Client: A methionine on a helix of acylphosphatase sits amid the site my nanobody is designed to cover.

The target sequence is: MEKAWAHLFIKGRVQGVFFRAFTRNVAVKLGLNGWVKNLYDGSVEAVFEGDKELIGQAIEHCRMGPPGAYVDDIEVTWEGYSGRERGFEVRY

The starting nanobody is: QVQLVESGGGSVQAGGSLRLSCAASGSTSGIRIMGWYRQAPGKQRELVAAITRYGFAAYADFVKGRFTISRDNAKNTVYLQMNSLKPEDTAVYYCKAVALIAGQPYKWTDYWGQGTQVTVSS

A model of the two together, with the target as the first chain:
């Protein structure tokens, strides 16, 4: 199936609510590589790499977010698959 | 537009069970996330559980395995099975749907039901 790389900026009340752990759990469940980290502006930055349809599912899961989060918007940039991401990590 | 109608609320004794249902109608093809919030008198509305159209669920910590959210995509209906109910679960329970805005990928809007009362007596 088609593979891709997607770069996300997740805006809203998304820090201090276990968003990074939630995102890792989503990625692992869907078999996606990439990473997630908090940004100083209060947003969450994430990358997903793998099956394009599964990345779409991951984005929808991030829009839901964990119970304490309130997601206002997700900016998504798509690129071609490069295979550079290994596993899924939480970055600090 | 999406309309949400809750049902299944009522009064039960502590330890009892209720099953809430929420049926969506109207422009339902864009619905991606459905869920339940609750609001007790004098408190803020809080998430109970939510589920994506793919079956991935998130639960508030206070649920502690007592409630199960499920979804029938063909019927555009979300359910909340509430077991081992406690007096502190007394609240108005609201259905929420998050739907894509037509023609705008990754842009969403929220719809809310009117709410259904759940009362748990000790």
């Amino acid at each position: 199936m088609e593979k891709a790389w997607a770069h996300l900026f997740i805006k809203g009340r998304v820090q201090g609510v276990f968003f990074r752990a939630f995102t890792r759990n989503v990625a692992v469940k869907l078999g996606l590589n990439g990473w997630v980290k908090n940004l100083y502006d209060g947003s969450v930055e994430a990358v997903f790499e793998g099956d394009k349809e599964l990345i779409g599912q991951a984005i929808e899961h991030c829009r839901m977010g964990p119970p304490g989060a309130y997601v206002d918007d997700i900016e998504v940039t798509w690129e071609g698959y490069s295979g550079r991401e290994r596993g899924f990590e939480v970055r600090y | 537009q999406v309309q949400l109608v809750e049902s299944g609320g009522g009064s039960v004794q502590a330890g009892g069970s209720l099953r809430l249902s929420c049926a969506a109608s109207g422009s339902t093809s864009g619905i991606r996330i459905m869920g339940w919030y609750r609001q007790a008198p004098g408190k803020q509305r809080e998430l109970v559980a939510a589920i994506t159209r793919y079956g991935f669920a998130a639960y508030a910590d206070f649920v502690k395995g007592r409630f199960t959210i499920s979804r029938d995509n063909a019927k555009n209906t979300v359910y909340l099975q509430m077991n081992s109910l406690k007096p502190e679960d007394t609240a108005v329970y609201y259905c929420k749907a998050v739907a894509l805005i037509a023609g705008q990928p990754y842009k969403w809007t929220d719809y809310w039901g009117q709410g259904t009362q759940v009362t748990v007596s000790s």

What surrounds that methionine?

Consultant: With each chain numbered sequentially, including the nanobody, it is the target's M64. Its helix also presents Q57, E60, H61 and R63, with F22 and V26 on another helix and D73 and I74 on a strand. Every structure here, and every gain, loss or tie, is a computational estimate rather than a measurement. Each round mutates the reference, meaning the best design so far.

Client: What does Y54Q do in the nanobody's CDR2?

Consultant: It is predicted to diminish binding greatly. Y54 lies against the target's Q57, E60 and H61, whereas the glutamine variant finds no reliable placement. A flexible amide probably cannot replace the broad ring.

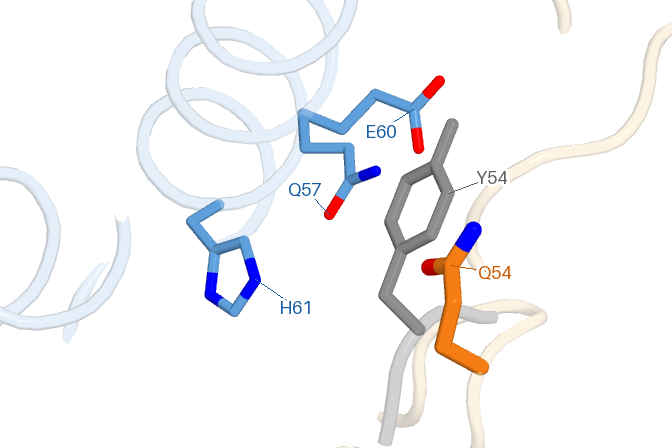
Y54Q beside target Q57, E60 and H61, with the old side chain gray, the new one orange and target residues blue. The close-ups each come from a single predicted structure, whose polar contacts are dashed; the text follows the consensus of the predictions, so the two can differ.

Client: And Y54I?

Consultant: It ranks far lower, with no dependable binding arrangement. Isoleucine is hydrophobic but short and branched, so it may not span the helix surface tyrosine covers.

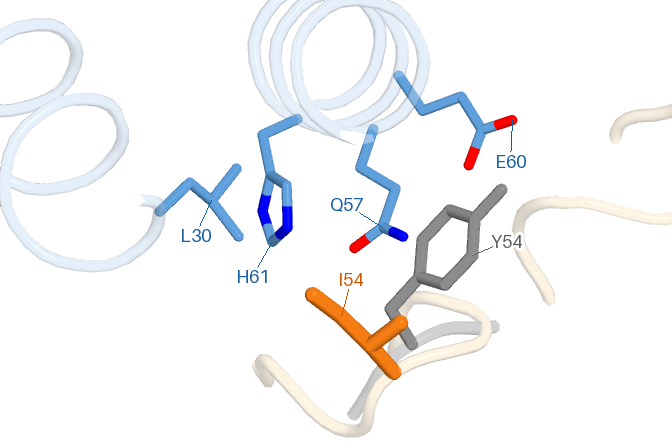
Y54I near target L30, Q57, E60 and H61.

Client: What about F56R, also in CDR2?

Consultant: Predicted binding is much weaker. F56 nestles among the target's F22, V26, K29 and H61, and with arginine the docking becomes uncertain. A positive charge likely suits neither the greasy patch nor the nearby lysine.

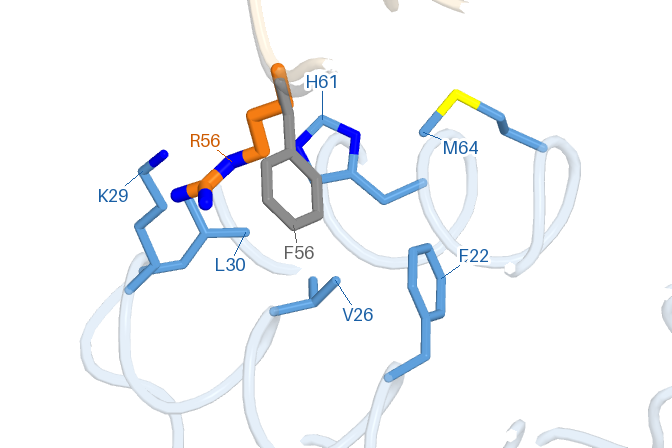
F56R overlaid on the reference pose, with target F22, V26, K29 and H61.

Client: How does A50I fare in that loop?

Consultant: It ranks far lower. A50 touches the target's M64, and isoleucine leaves no credible complex, suggesting little room beyond a methyl group.

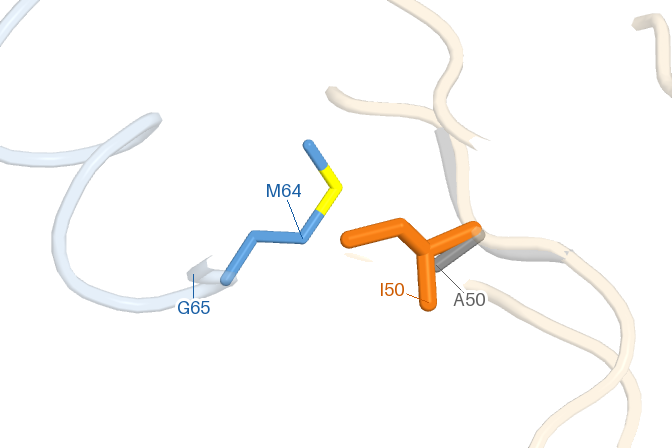
A50I overlaid on the reference pose, beside target M64 and G65.

Client: And nearby T52H?

Consultant: This is predicted to diminish binding sharply. T52 hydrogen-bonds to the target's H61 and rests against H61 and M64. The variant has no trustworthy placement, perhaps because histidine crowds a spot that fits a small hydroxyl-bearing residue.

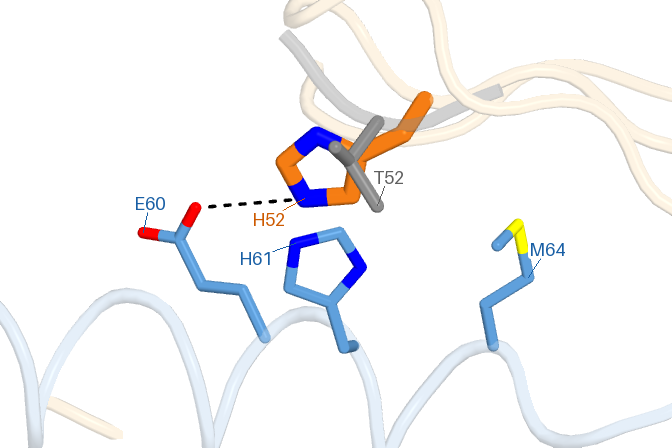
T52H with target E60, H61 and M64.

Client: What happens with Y54L?

Consultant: Predicted binding is far weaker, and the model cannot settle on a complex. Leucine apparently cannot reproduce the flat face that tyrosine lays along Q57, E60 and H61.

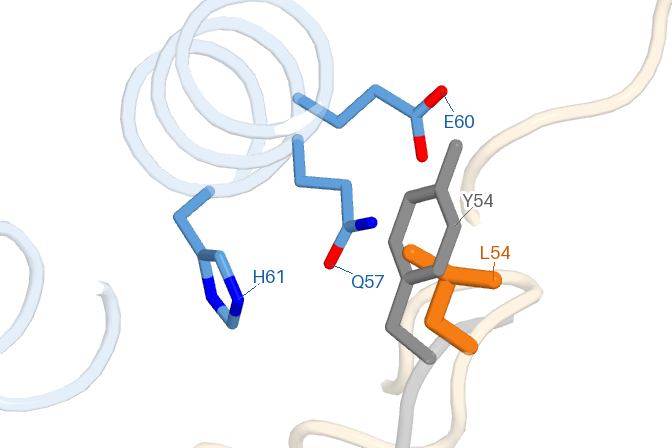
Y54L beside target Q57, E60 and H61.

Client: And Y54W?

Consultant: It ranks about level, so the reference keeps tyrosine. Tryptophan still covers Q57 and H61, and meets E60 through a hydrogen bond. A large aromatic ring with a donor group seems to do the same job.

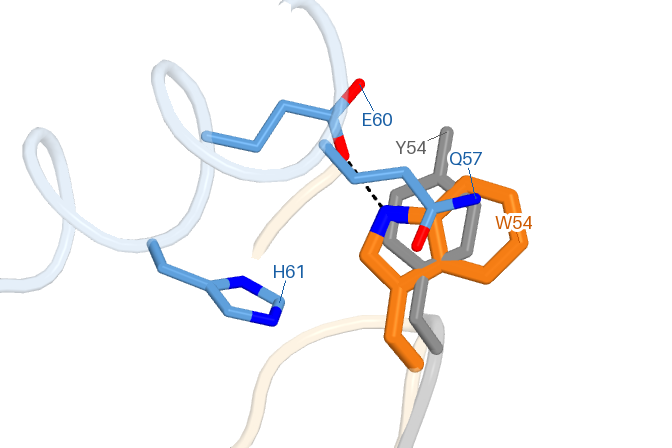
Y54W beside target Q57, E60 and H61.

Client: What does I33L do in CDR1?

Consultant: It ranks far lower. I33 presses against the target's R63 and M64, while the leucine version has no secure placement. The two side chains are isomers, so branching probably matters, for the fit or for the loop's shape.

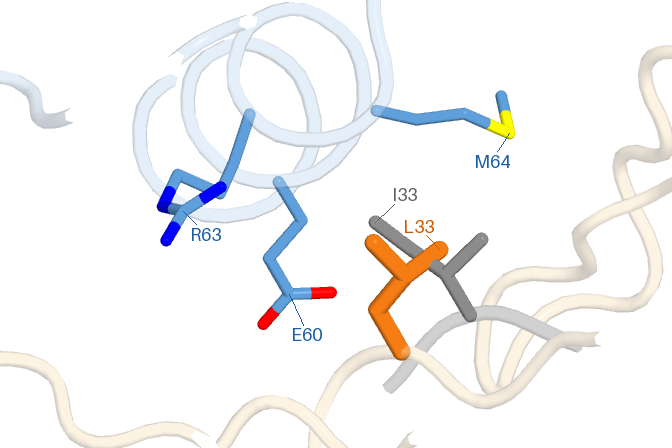
I33L near target E60, R63 and M64.

Client: How about W108F in CDR3?

Consultant: It is predicted to boost binding, and becomes the reference. Tryptophan touches the target's R63 and I74, while phenylalanine keeps only R63. The smaller ring may sit more comfortably by the arginine, though the contacts alone don't explain the gain.

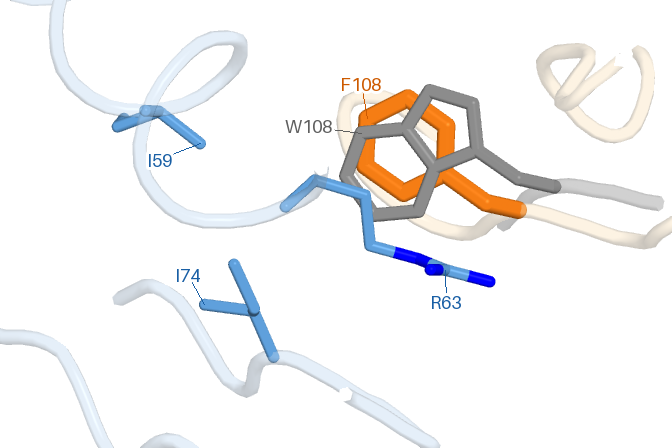
W108F with target I59, R63 and I74.

Client: On that background, what does Y54V do?

Consultant: Predicted binding is much weaker. No convincing complex replaces tyrosine's contacts with Q57, E60 and H61. Valine is small and lacks a ring, so it probably leaves that surface uncovered.

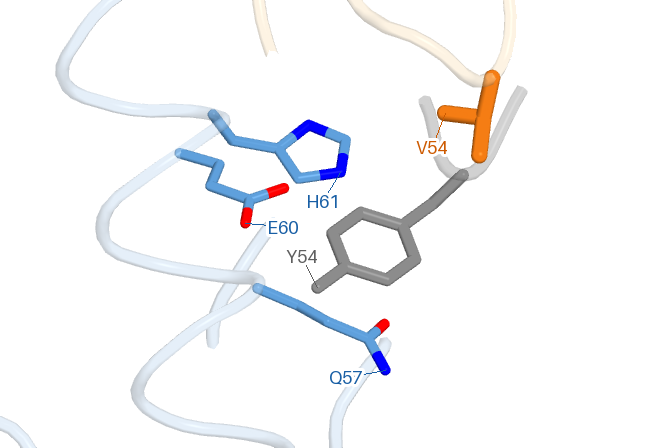
Y54V beside target Q57, E60 and H61.

Client: And Y54H?

Consultant: It ranks lower, though less drastically than the nonaromatic replacements. Histidine keeps Q57 but loses E60 and H61, and the nanobody's T52 also stops packing against H61. A small ring seems to be only a partial substitute.

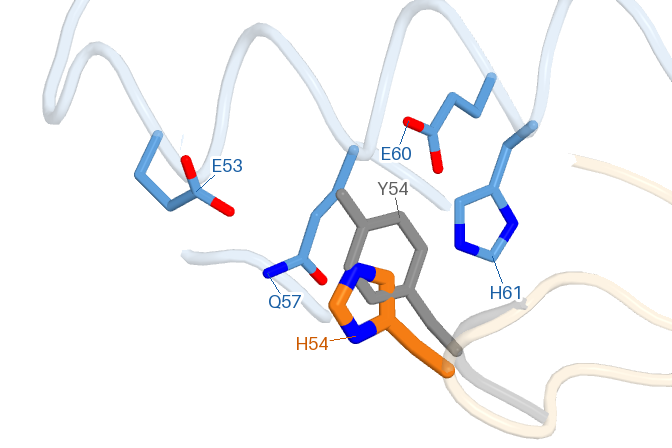
Y54H near target E53, Q57, E60 and H61.

Client: What about R32S in CDR1?

Consultant: Predicted binding is much stronger, and the reference now carries R32S+W108F. Arginine lies against the target's E60 and forms a salt bridge, whereas serine hydrogen-bonds to it. Relative to the previous reference, the nanobody also gains hydrogen bonds from T52 to H61 and from Y54 to E60. Its R53 already pairs with E60, so removing a second bulky cation may let CDR2 seat better.

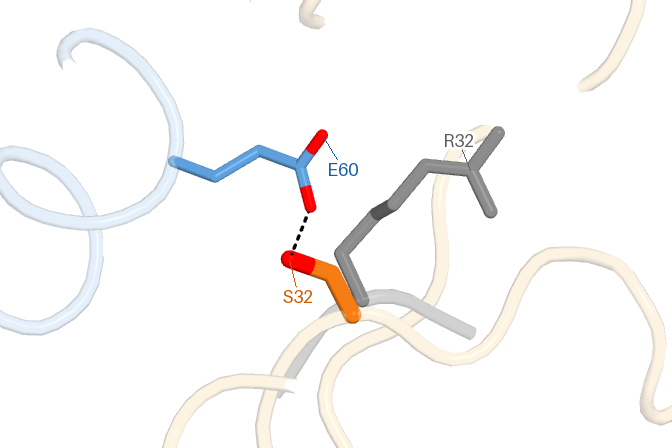
R32S beside target E60.

Client: What does Q104K do in CDR3?

Consultant: Predicted binding is essentially unchanged, and the mutation is not kept. Neither side chain makes a lasting contact with the target, which probably explains the indifference.

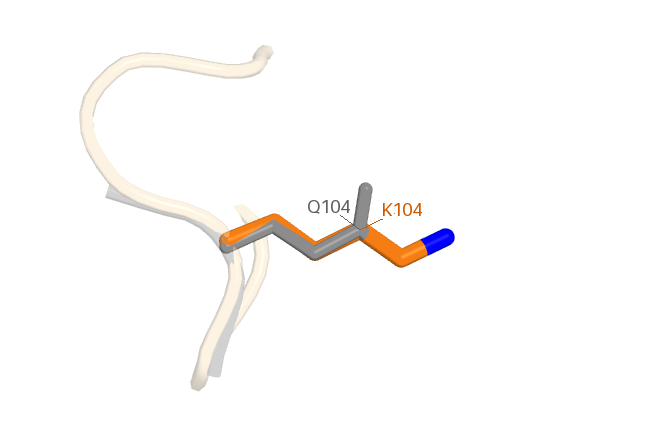
Q104K, with no target residue close enough to draw.

Client: And K107Y in the same loop?

Consultant: It ranks far lower. K107 forms a salt bridge with the target's D73, while tyrosine finds no stable partner. The nanobody's F108 picks up I59, but L47 loses P67, F56 loses F22, and T52 loses its hydrogen bond to H61. The charge pair may help position the whole interface.

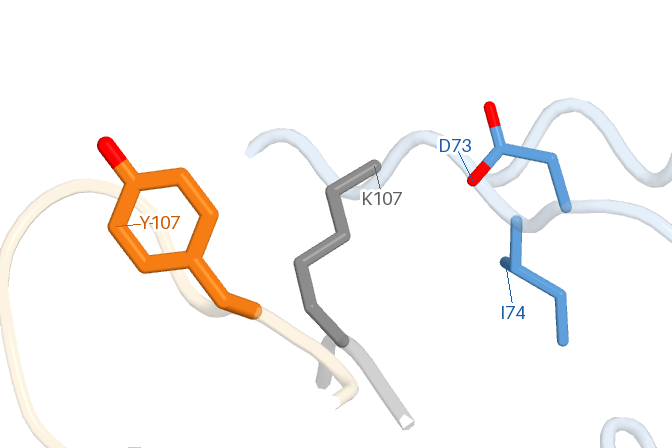
K107Y near target D73 and I74.

Client: How does F108R fare?

Consultant: It is predicted to diminish binding heavily. F108 rests on the target's R63, and the arginine variant cannot be placed reliably. Losing the ring and bringing like charges together could both contribute.

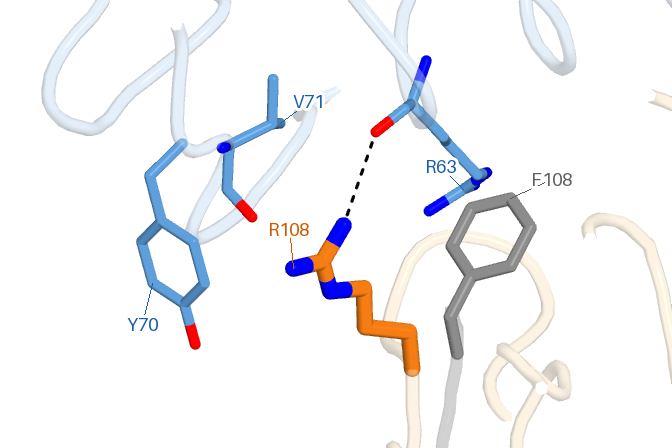
F108R with target R63, Y70 and V71.

Client: And F108Q?

Consultant: Predicted binding is far weaker, with no well-defined complex. Glutamine is neutral, so repulsion cannot be the whole story at this position. Losing the aromatic face against R63 is the likelier common cause.

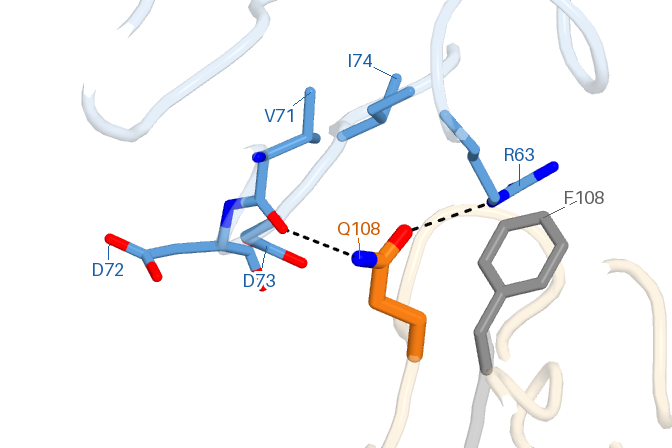
F108Q near target R63, D73 and I74.

Client: What about V98D, also in CDR3?

Consultant: It ranks far lower. V98 contacts the target's R63, and aspartate leaves the docking unresolved. Although the charges are opposite, a carboxylate may be costly to bury where valine provides nonpolar packing.

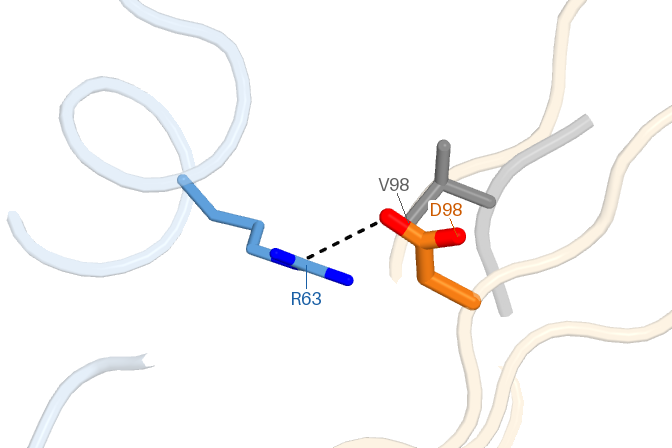
V98D beside target R63.

Client: What does K107E do?

Consultant: It is predicted to diminish binding severely, and no believable complex emerges. Glutamate removes the salt bridge with the target's D73 and would put acid beside acid. Together with K107Y, this suggests a need for positive charge.

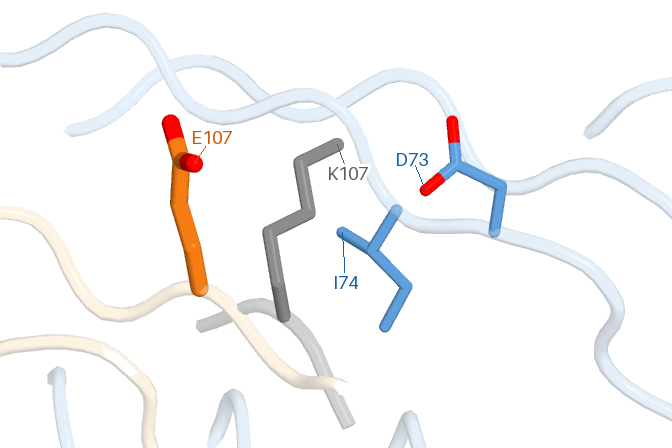
K107E near target D73 and I74.

Client: And F108D?

Consultant: It ranks far lower, again without a reliable placement. Aspartate could in principle pair with R63, but it gives up the ring's packing. Positive, neutral polar and negative replacements all fare poorly, pointing to a preference for an aromatic side chain.

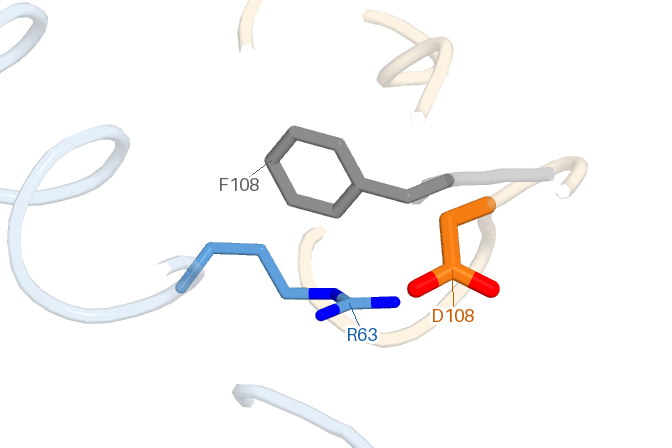
F108D overlaid on the reference pose, beside target R63.

Client: Which design comes out best overall?

Consultant: R32S+W108F, which ranks far higher than the start and has a confidently predicted interface.

Its sequence is: QVQLVESGGGSVQAGGSLRLSCAASGSTSGISIMGWYRQAPGKQRELVAAITRYGFAAYADFVKGRFTISRDNAKNTVYLQMNSLKPEDTAVYYCKAVALIAGQPYKFTDYWGQGTQVTVSS

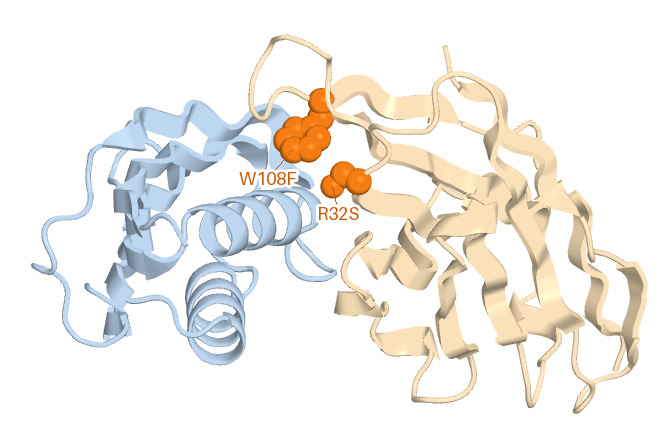
The final complex, with the target pale blue, the nanobody pale orange and the side chains changed by R32S+W108F as orange spheres.

Client: So what does this target want from a binder?

Consultant: The predictions favor a close fit around the target's M64, with small A50 and T52 and the particular shape of I33 on the nanobody. They favor phenylalanine at binder position 56 against the target's F22 and V26, and a large aromatic, tyrosine or tryptophan, at 54 along Q57, E60 and H61.

The target's R63 is best met by nonpolar V98 and aromatic F108, with the nanobody's D110 supplying a salt bridge. The target's D73 favors the positive charge of K107, while E60 favors a small hydrogen-bonding serine at binder position 32 alongside R53. The nanobody's R53 and D110, like Y106 against the target's G56, I59 and W78, make modelled contacts whose importance is untested.

The predictions argue against extra bulk near M64, nonaromatic side chains at binder positions 54, 56 and 108, losing the positive charge at 107, and swapping packing residues for acids just because R63 is near.